# Designing a minibinder against a Chryseobacterium DUF6705 family protein

The target is a DUF6705 family protein from Chryseobacterium.

Target sequence: MKKILIIELLDYVGTWNNKIITITFKKITNKYDTTFKHYRDYLIGKFIVKDSNGNILFDNTNLSDDQAKIEGVSFRKYGTKYSLIYIDPDLCHMTGSARISFTDATKTKLEWKYSQDNDWVENECFYHGLPYSQRPEPLPSNIILTRQ

Starting binder: MIRIRRDDDGEIELEVEISDGEGHYLIVIRIYLEDDDDDELMFELILKKNGRIKKYIFEVDKKDLPKVLKKIKKLVEEFMKEQ

The predicted pose of the binder on its target:
Amino acid sequence: MKKILIIELLDYVGTWNNKIITITFKKITNKYDTTFKHYRDYLIGKFIVKDSNGNILFDNTNLSDDQAKIEGVSFRKYGTKYSLIYIDPDLCHMTGSARISFTDATKTKLEWKYSQDNDWVENECFYHGLPYSQRPEPLPSNIILTRQ
Amino acid sequence: MIRIRRDDDGEIELEVEISDGEGHYLIVIRIYLEDDDDDELMFELILKKNGRIKKYIFEVDKKDLPKVLKKIKKLVEEFMKEQ
């Protein structure tokens, strides 16, 4: 039994580069897919990122569940890791892949590993032409998140 | 460009990036093996063109794979015809 889905409706907090992220996960059950005509259970995620002074850098906590920017895909076959994708329409459809897993049996800490796709963006994108290191970084690549 | 990778956790990724006179295209297919059923796969299909994106995440029984590949082809064709 994969245990990651029991984290629904919980806030997880982490820090990186003097920023603080709060991610709230929610379990969606029995979602019907009209294209492939099946039901699935998955997590969604909504997050807010603040700098060290409390200024909001990114906030998608008010989106509807269907518009959540983080959506779970699948547990990995040979482990306890759970894969999610990130798509952000407000950042020129920036995408990335994340994997989460509990660090131990207490389930109070999540390992968060994320790889941001550095694909082509259109000329109209507000960060077009910036080096990858200067593009928006809404999510950390490798941190421990702590349950609140 | 076409890139294929496989990781130790059972994910397969196919990425196709094309630039031509009609625009820039990206097609990503990620395939995940289900941990509880060796006969099932999870697919992630992401299609990007000229600032548009569509995402499909779905479960596939391995015996139905040829039928699903035909449907993926249709989804890609429909996406490419749109604006």
């Amino acid at each position: 039994m994969k245990k990651i889905l029991i984290i629904e409706l919980l806030d997880y907090v982490g820090t990186w580069n003097n920023k603080i992220i709060t991610i709230t996960f929610k379990k969606i059950t029995n979602k019907y897919d009209t294209t492939f005509k099946h039901y699935r259970d998955y997590l969604i995620g909504k997050f807010i990122v603040k700098d060290s002074n409390g200024n909001i850098l990114f906030d998608n906590t008010n989106l509807s569940d269907d518009q959540a920017k983080i959506e779970g895909v699948s547990f990995r076959k040979y482990g306890t890791k759970y894969s999610l994708i990130y798509i952000d329409p407000d950042l020129c459809h920036m995408t990335g892949s994340a994997r989460i897993s509990f660090t131990d049996a207490t389930k109070t800490k999540l390992e968060w590993k994320y790889s941001q796709d550095n694909d082509w963006v259109e000329n109209e994108c507000f960060y077009h032409g910036l080096p990858y290191s200067q593009r928006p970084e809404p999510l950390p690549s490798n941190i421990i998140l702590t349950r609140q | 460009m076409i890139r294929i990778r496989r990781d130790d956790d059972g994910e397969i990724e196919l990425e196709v990036e094309i630039s031509d006179g009609e625009g820039h295209y990206l097609i990503v297919i990620r395939i995940y093996l289900e941990d509880d059923d060796d006969d099932e796969l999870m697919f992630e299909l992401i299609l990007k063109k000229n600032g548009r994106i569509k995402k499909y995440i779905f479960e596939v029984d391995k015996k139905d794979l040829p039928k699903v590949l035909k449907k993926i082809k249709k989804l890609v064709e429909e996406f490419m015809k749109e604006q």

All structures and effects on binding described here are computed predictions, not measurements.

## Tyrosine 32 to tryptophan

With tyrosine 32 changed to tryptophan, the binder is predicted to underperform the starting design. On the binder's third strand, Tyr32 lies against the target's Val73, Ser74, Arg76 and Ser83. Tryptophan hydrogen-bonds to Ser74 but loses Ser83, suggesting that the larger ring fits less well. Tyrosine stays.

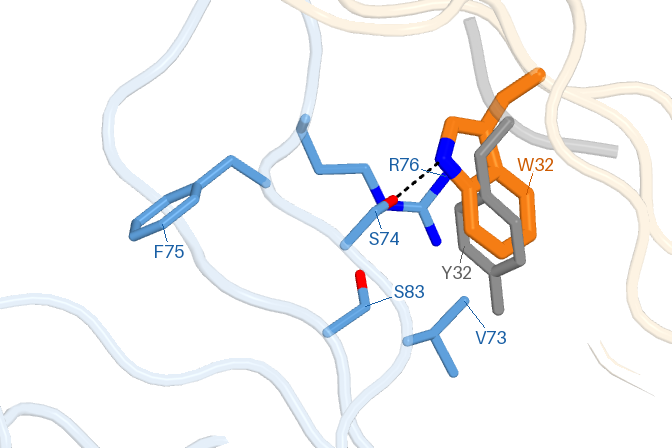
Tyrosine 32 (gray) to tryptophan (orange), with target residues including Val73, Ser74, Arg76 and Ser83 in blue. In every panel, a dashed line is a polar contact in that particular model; only those that persist from model to model count as bonds in the text.

## Aspartate 9 to glycine

Changing aspartate 9 to glycine brings a computed verdict of no change in binding. This binder loop residue forms salt bridges with the target's Lys81 and Arg99. Glycine instead makes backbone hydrogen bonds to the target's Arg76 and Lys77, which may compensate. The replacement is not kept.

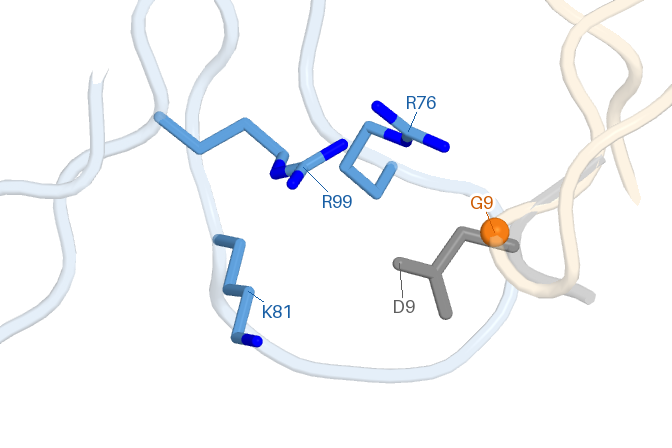
Aspartate 9 to glycine, with target Arg76, Lys81 and Arg99.

## Leucine 33 to isoleucine

No effect on affinity is expected from leucine 33 to isoleucine. Leucine, on the binder's third strand, rests against the target's Lys77, which isoleucine only grazes. That contact seems to matter little, and leucine remains.

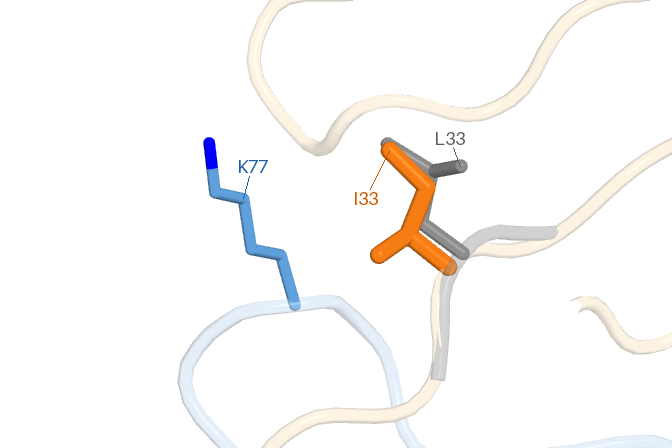
Leucine 33 to isoleucine, with target Lys77.

## Aspartate 35 to glutamine

Aspartate 35 to glutamine is predicted to be neutral for binding. The binder's loop gives up a salt bridge to the target's Lys2, keeps touching Lys77, and gains hydrogen bonds to the backbone of Phe75 and Gly79. The exchange looks even, and the starting design stands.

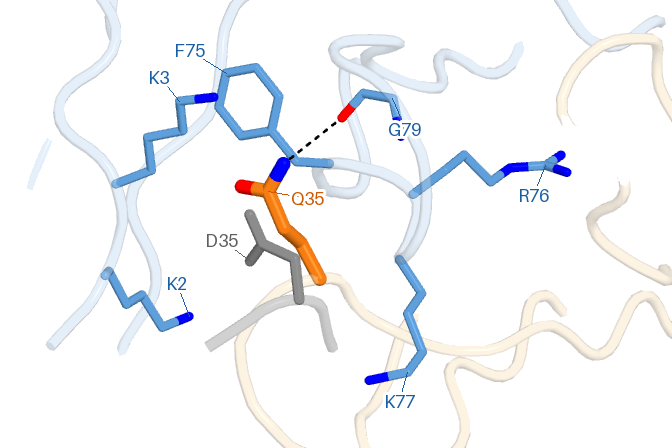
Aspartate 35 to glutamine, with target Lys2, Phe75, Lys77 and Gly79.

## Glutamate 34 to aspartate

In the glutamate 34 to aspartate mutant, modelled binding is about as strong as before. Both acids, on the binder's third strand, merely brush the target near its Lys77, so shortening the side chain probably has little to disturb. Glutamate is retained.

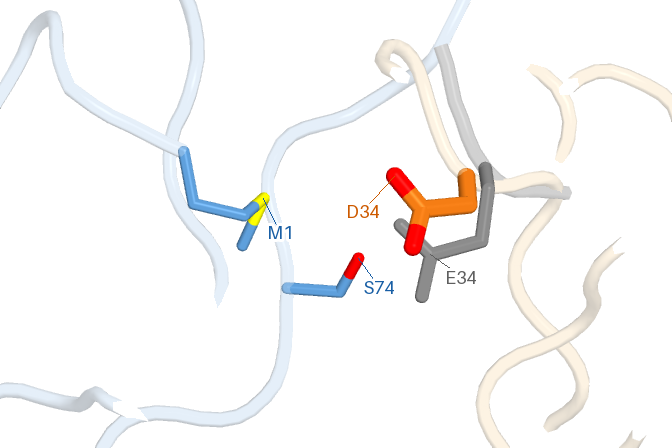
Glutamate 34 to aspartate, with target Met1 and Ser74.

## Phenylalanine 58 to histidine

When phenylalanine 58 becomes histidine, predicted binding drops. Either ring, on the binder's fifth strand, meets the target's Phe36 and His38. Since the partners are unchanged, the likely cause is that the smaller, more polar histidine suits this aromatic patch less well. The mutant is set aside.

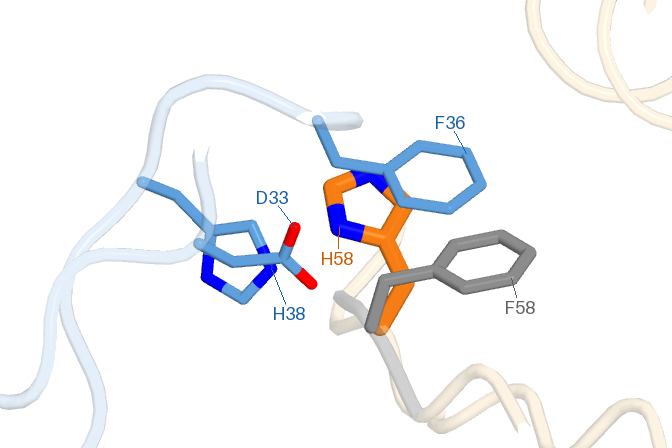
Phenylalanine 58 to histidine, with target Asp33, Phe36 and His38.

## Glutamate 44 to valine

With glutamate 44 changed to valine, the binder is predicted to outbind the starting design. Glu44, on the binder's fourth strand, places a charge against the target's hydrophobic Ile85. Valine keeps that contact and adds the target's Val73. A nonpolar side chain plausibly avoids the cost of stripping water from a carboxylate, and valine also favors strands. This mutant becomes the best design so far.

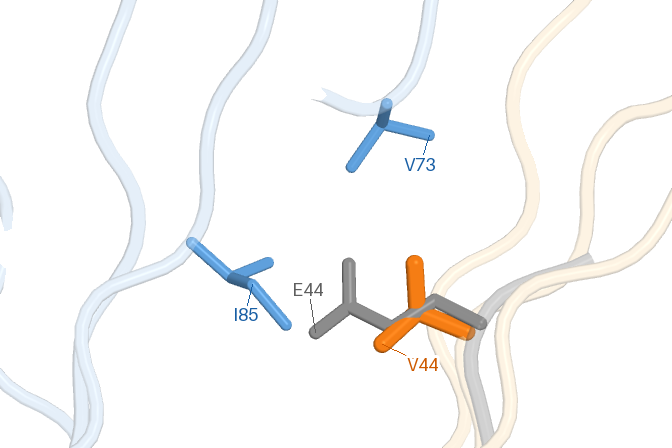
Glutamate 44 to valine, with target Val73 and Ile85.

## Lysine 48 to glutamine

For lysine 48 to glutamine, the computed verdict is no change in binding. On the binder's fourth strand, lysine touches the target's His93 and hydrogen-bonds to its backbone. Glutamine loses the bond but lies against both His93 and the target's Trp120, perhaps a fair trade. Lysine stays.

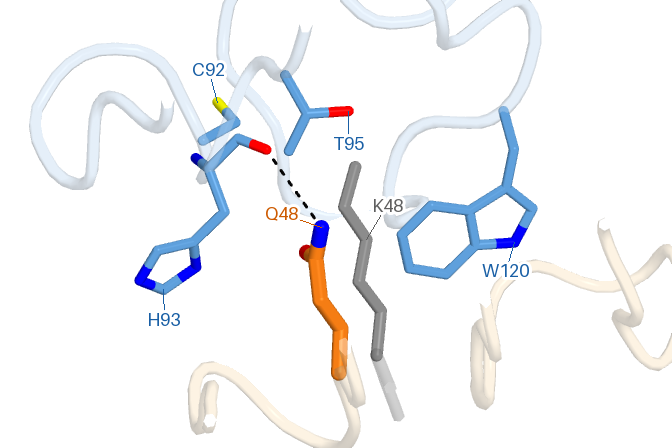
Lysine 48 to glutamine, with target His93 and Trp120.

## Aspartate 35 to tyrosine

Aspartate 35 to tyrosine has no expected effect on affinity. In the best design so far, this loop aspartate pairs with the target's Lys3 and touches Phe75 and Lys77. Tyrosine contacts the target's Phe75 and Arg76 instead. With acid, amide and aromatic ring all tolerated, the position appears permissive. Aspartate remains.

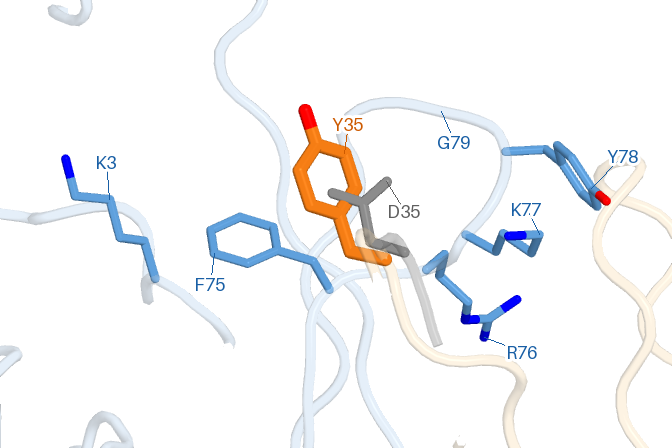
Aspartate 35 to tyrosine, with target Lys3, Phe75, Arg76 and Lys77.

## Glutamate 11 to threonine

Relative to the best design so far, glutamate 11 to threonine is predicted to be neutral for binding. Glu11, on the binder's second strand, forms a salt bridge with the target's Arg76, which threonine scarcely reaches. The bridge seems dispensable, possibly because the binder has other acids nearby. The replacement is not adopted.

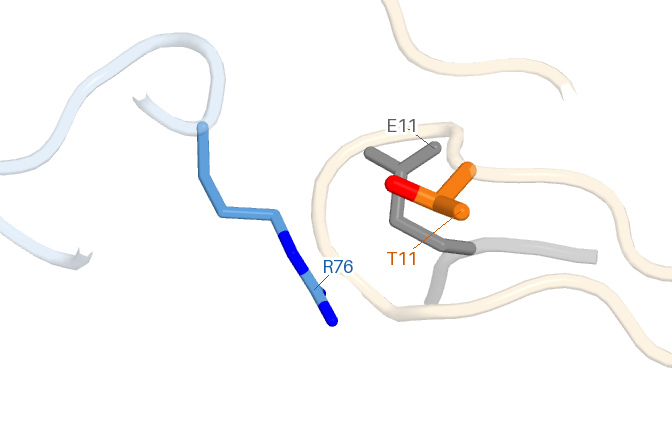
Glutamate 11 to threonine, with target Arg76.

## Isoleucine 29 to tyrosine

In the isoleucine 29 to tyrosine mutant, modelled binding is stronger than in the best design so far. Neither side chain, on the binder's third strand, makes lasting contact with the target, so direct contacts do not explain the gain. Elsewhere, binder Glu11 gains contacts with target Lys77, and binder Gly23 forms a backbone hydrogen bond with target Asn123, while some other contacts disappear. The binder may sit slightly differently. Tyr29 is carried forward with Val44.

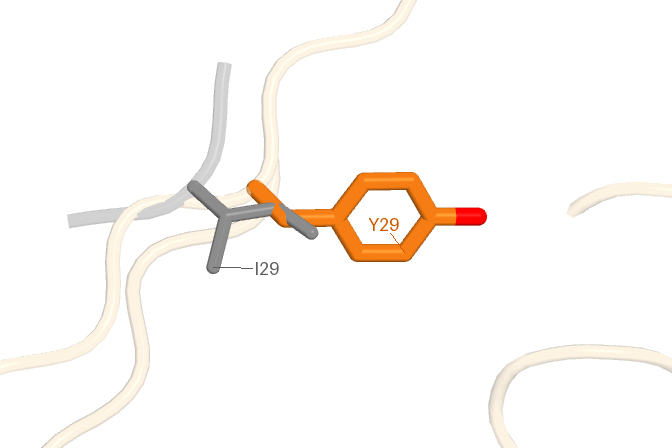
Isoleucine 29 to tyrosine, with no target residue near enough to be drawn.

## Arginine 30 to alanine

When arginine 30 becomes alanine, predicted binding falls sharply. From the binder's third strand, Arg30 forms a salt bridge with the target's Asp117 and a hydrogen bond with its Ser97. Alanine can make neither, and the binder's hydrogen bonds to target Asn123 also vanish. The long, positive side chain probably anchors this part of the interface, and it stays.

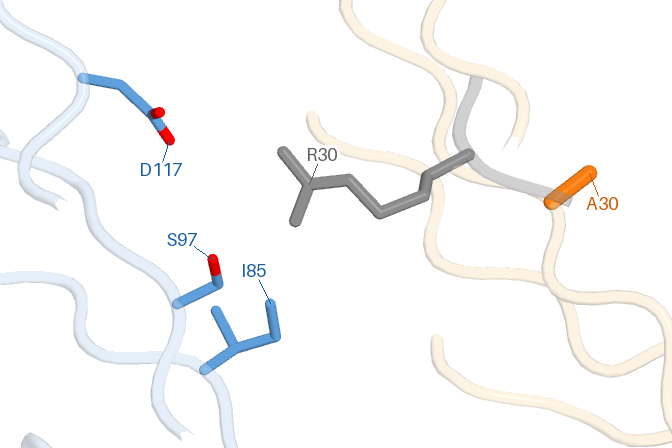
Arginine 30 to alanine, with target Ile85, Ser97 and Asp117.

## Glutamate 11 to lysine

With glutamate 11 changed to lysine, the binder is predicted to underperform the best design so far. Glu11 now pairs with the target's Arg76 and hydrogen-bonds to the backbone of its Lys77 and Tyr78. Lysine loses these bonds and sets a positive charge against Arg76 and Lys77. Since uncharged threonine is tolerated in the earlier mutant, repulsion is a likelier cause than the missing salt bridge alone. Glutamate is kept.

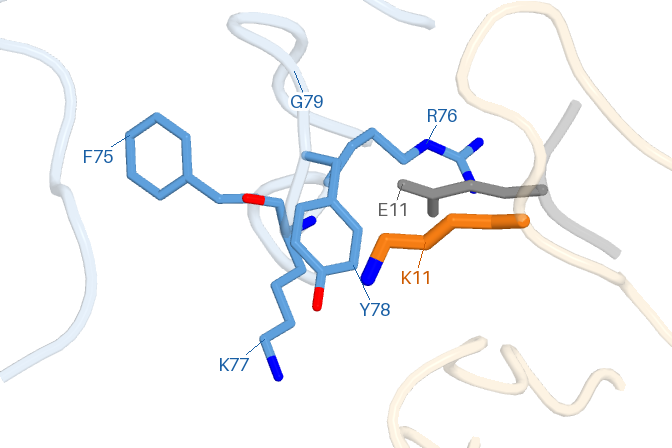
Glutamate 11 to lysine, with target Arg76, Lys77 and Tyr78.

## Aspartate 7 to asparagine

If aspartate 7 becomes asparagine, the computed verdict is unchanged binding. Asp7, on the binder's first strand, forms salt bridges with the target's Arg76 and Arg99, while the neutral amide only skims them. Again, one acid facing this basic patch seems expendable. The best design so far keeps its aspartate.

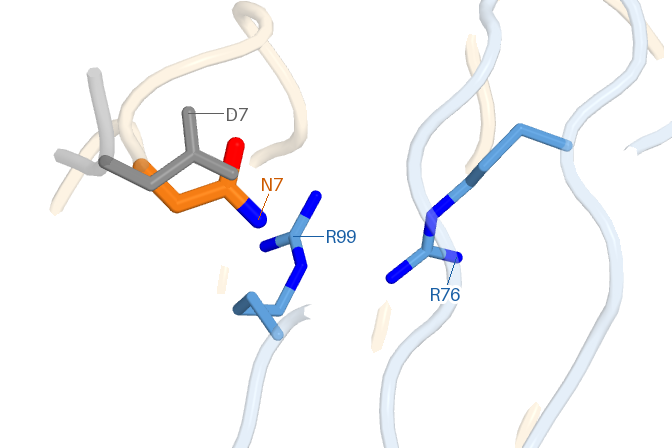
Aspartate 7 to asparagine, with target Arg76 and Arg99.

## Aspartate 37 to tyrosine

No effect on affinity is expected from aspartate 37 to tyrosine. This binder loop aspartate has no persistent target partner, and tyrosine makes only glancing contact with the target's Lys77. Neighboring binder Asp38 loses its salt bridge to that lysine at no apparent cost. The replacement is dropped.

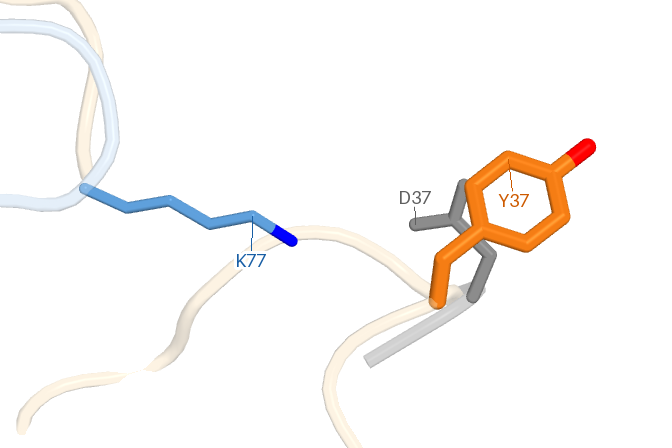
Aspartate 37 to tyrosine, with target Lys77.

## Methionine 42 to serine

Methionine 42 to serine is predicted to be beneficial for binding. On the binder's fourth strand, methionine leans on the target's Val73 and Ser74, whereas serine hydrogen-bonds to Ser74. A small hydroxyl group may suit this polar partner better than a long, flexible hydrophobic chain. Binder Asp9 also gains contacts with the target's Arg76, Gly79 and Thr80, which may contribute. Ser42 is kept.

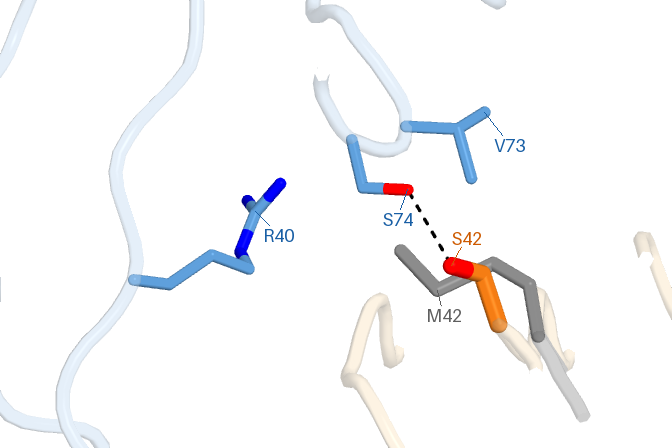
Methionine 42 to serine, with target Arg40, Val73 and Ser74.

## The final design

The best design overall combines glutamate 44 to valine, isoleucine 29 to tyrosine and methionine 42 to serine. It is predicted to bind far better than the starting design, and its interface is modelled with confidence.

Final binder: MIRIRRDDDGEIELEVEISDGEGHYLIVYRIYLEDDDDDELSFVLILKKNGRIKKYIFEVDKKDLPKVLKKIKKLVEEFMKEQ

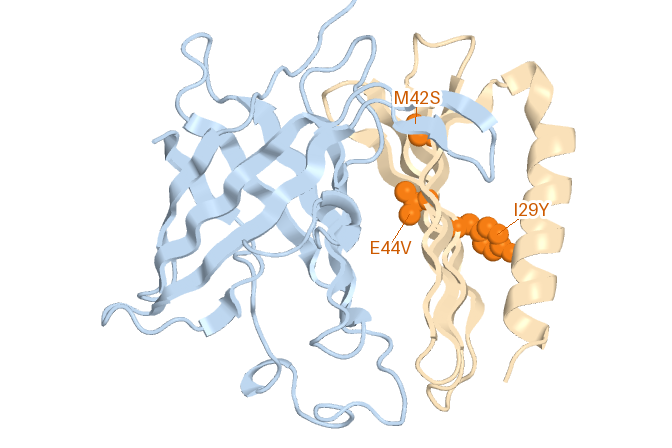
The final complex, with the target in pale blue, the binder in pale orange and the side chains that differ from the start as orange spheres.

## What this target wants from a binder

The predictions favor nonpolar side chains against the target's hydrophobic patches: valine at binder position 44 for Val73 and Ile85, and phenylalanine at 58 for Phe36. The binder's Ile46 and Ile53 cover target Ile87, and its helix surrounds target Phe36, although no mutant tests these contacts.

Among polar contacts, they favor arginine at binder position 30, facing target Asp117, and serine at 42, facing target Ser74. Tyrosine is preferred at 32 and, apparently indirectly, at 29. Binder acids at 7, 9 and 11 complement the basic patch around target Arg76 and Arg99, yet each can individually give way to an uncharged residue. Binder positions 33, 34, 35, 37 and 48 tolerate the replacements tried.

Above all, the predictions argue against trimming binder Arg30 to alanine. They also disfavor a positive charge at 11, a charge at 44 as with the original glutamate, a bulkier ring at 32 and a more polar ring at 58.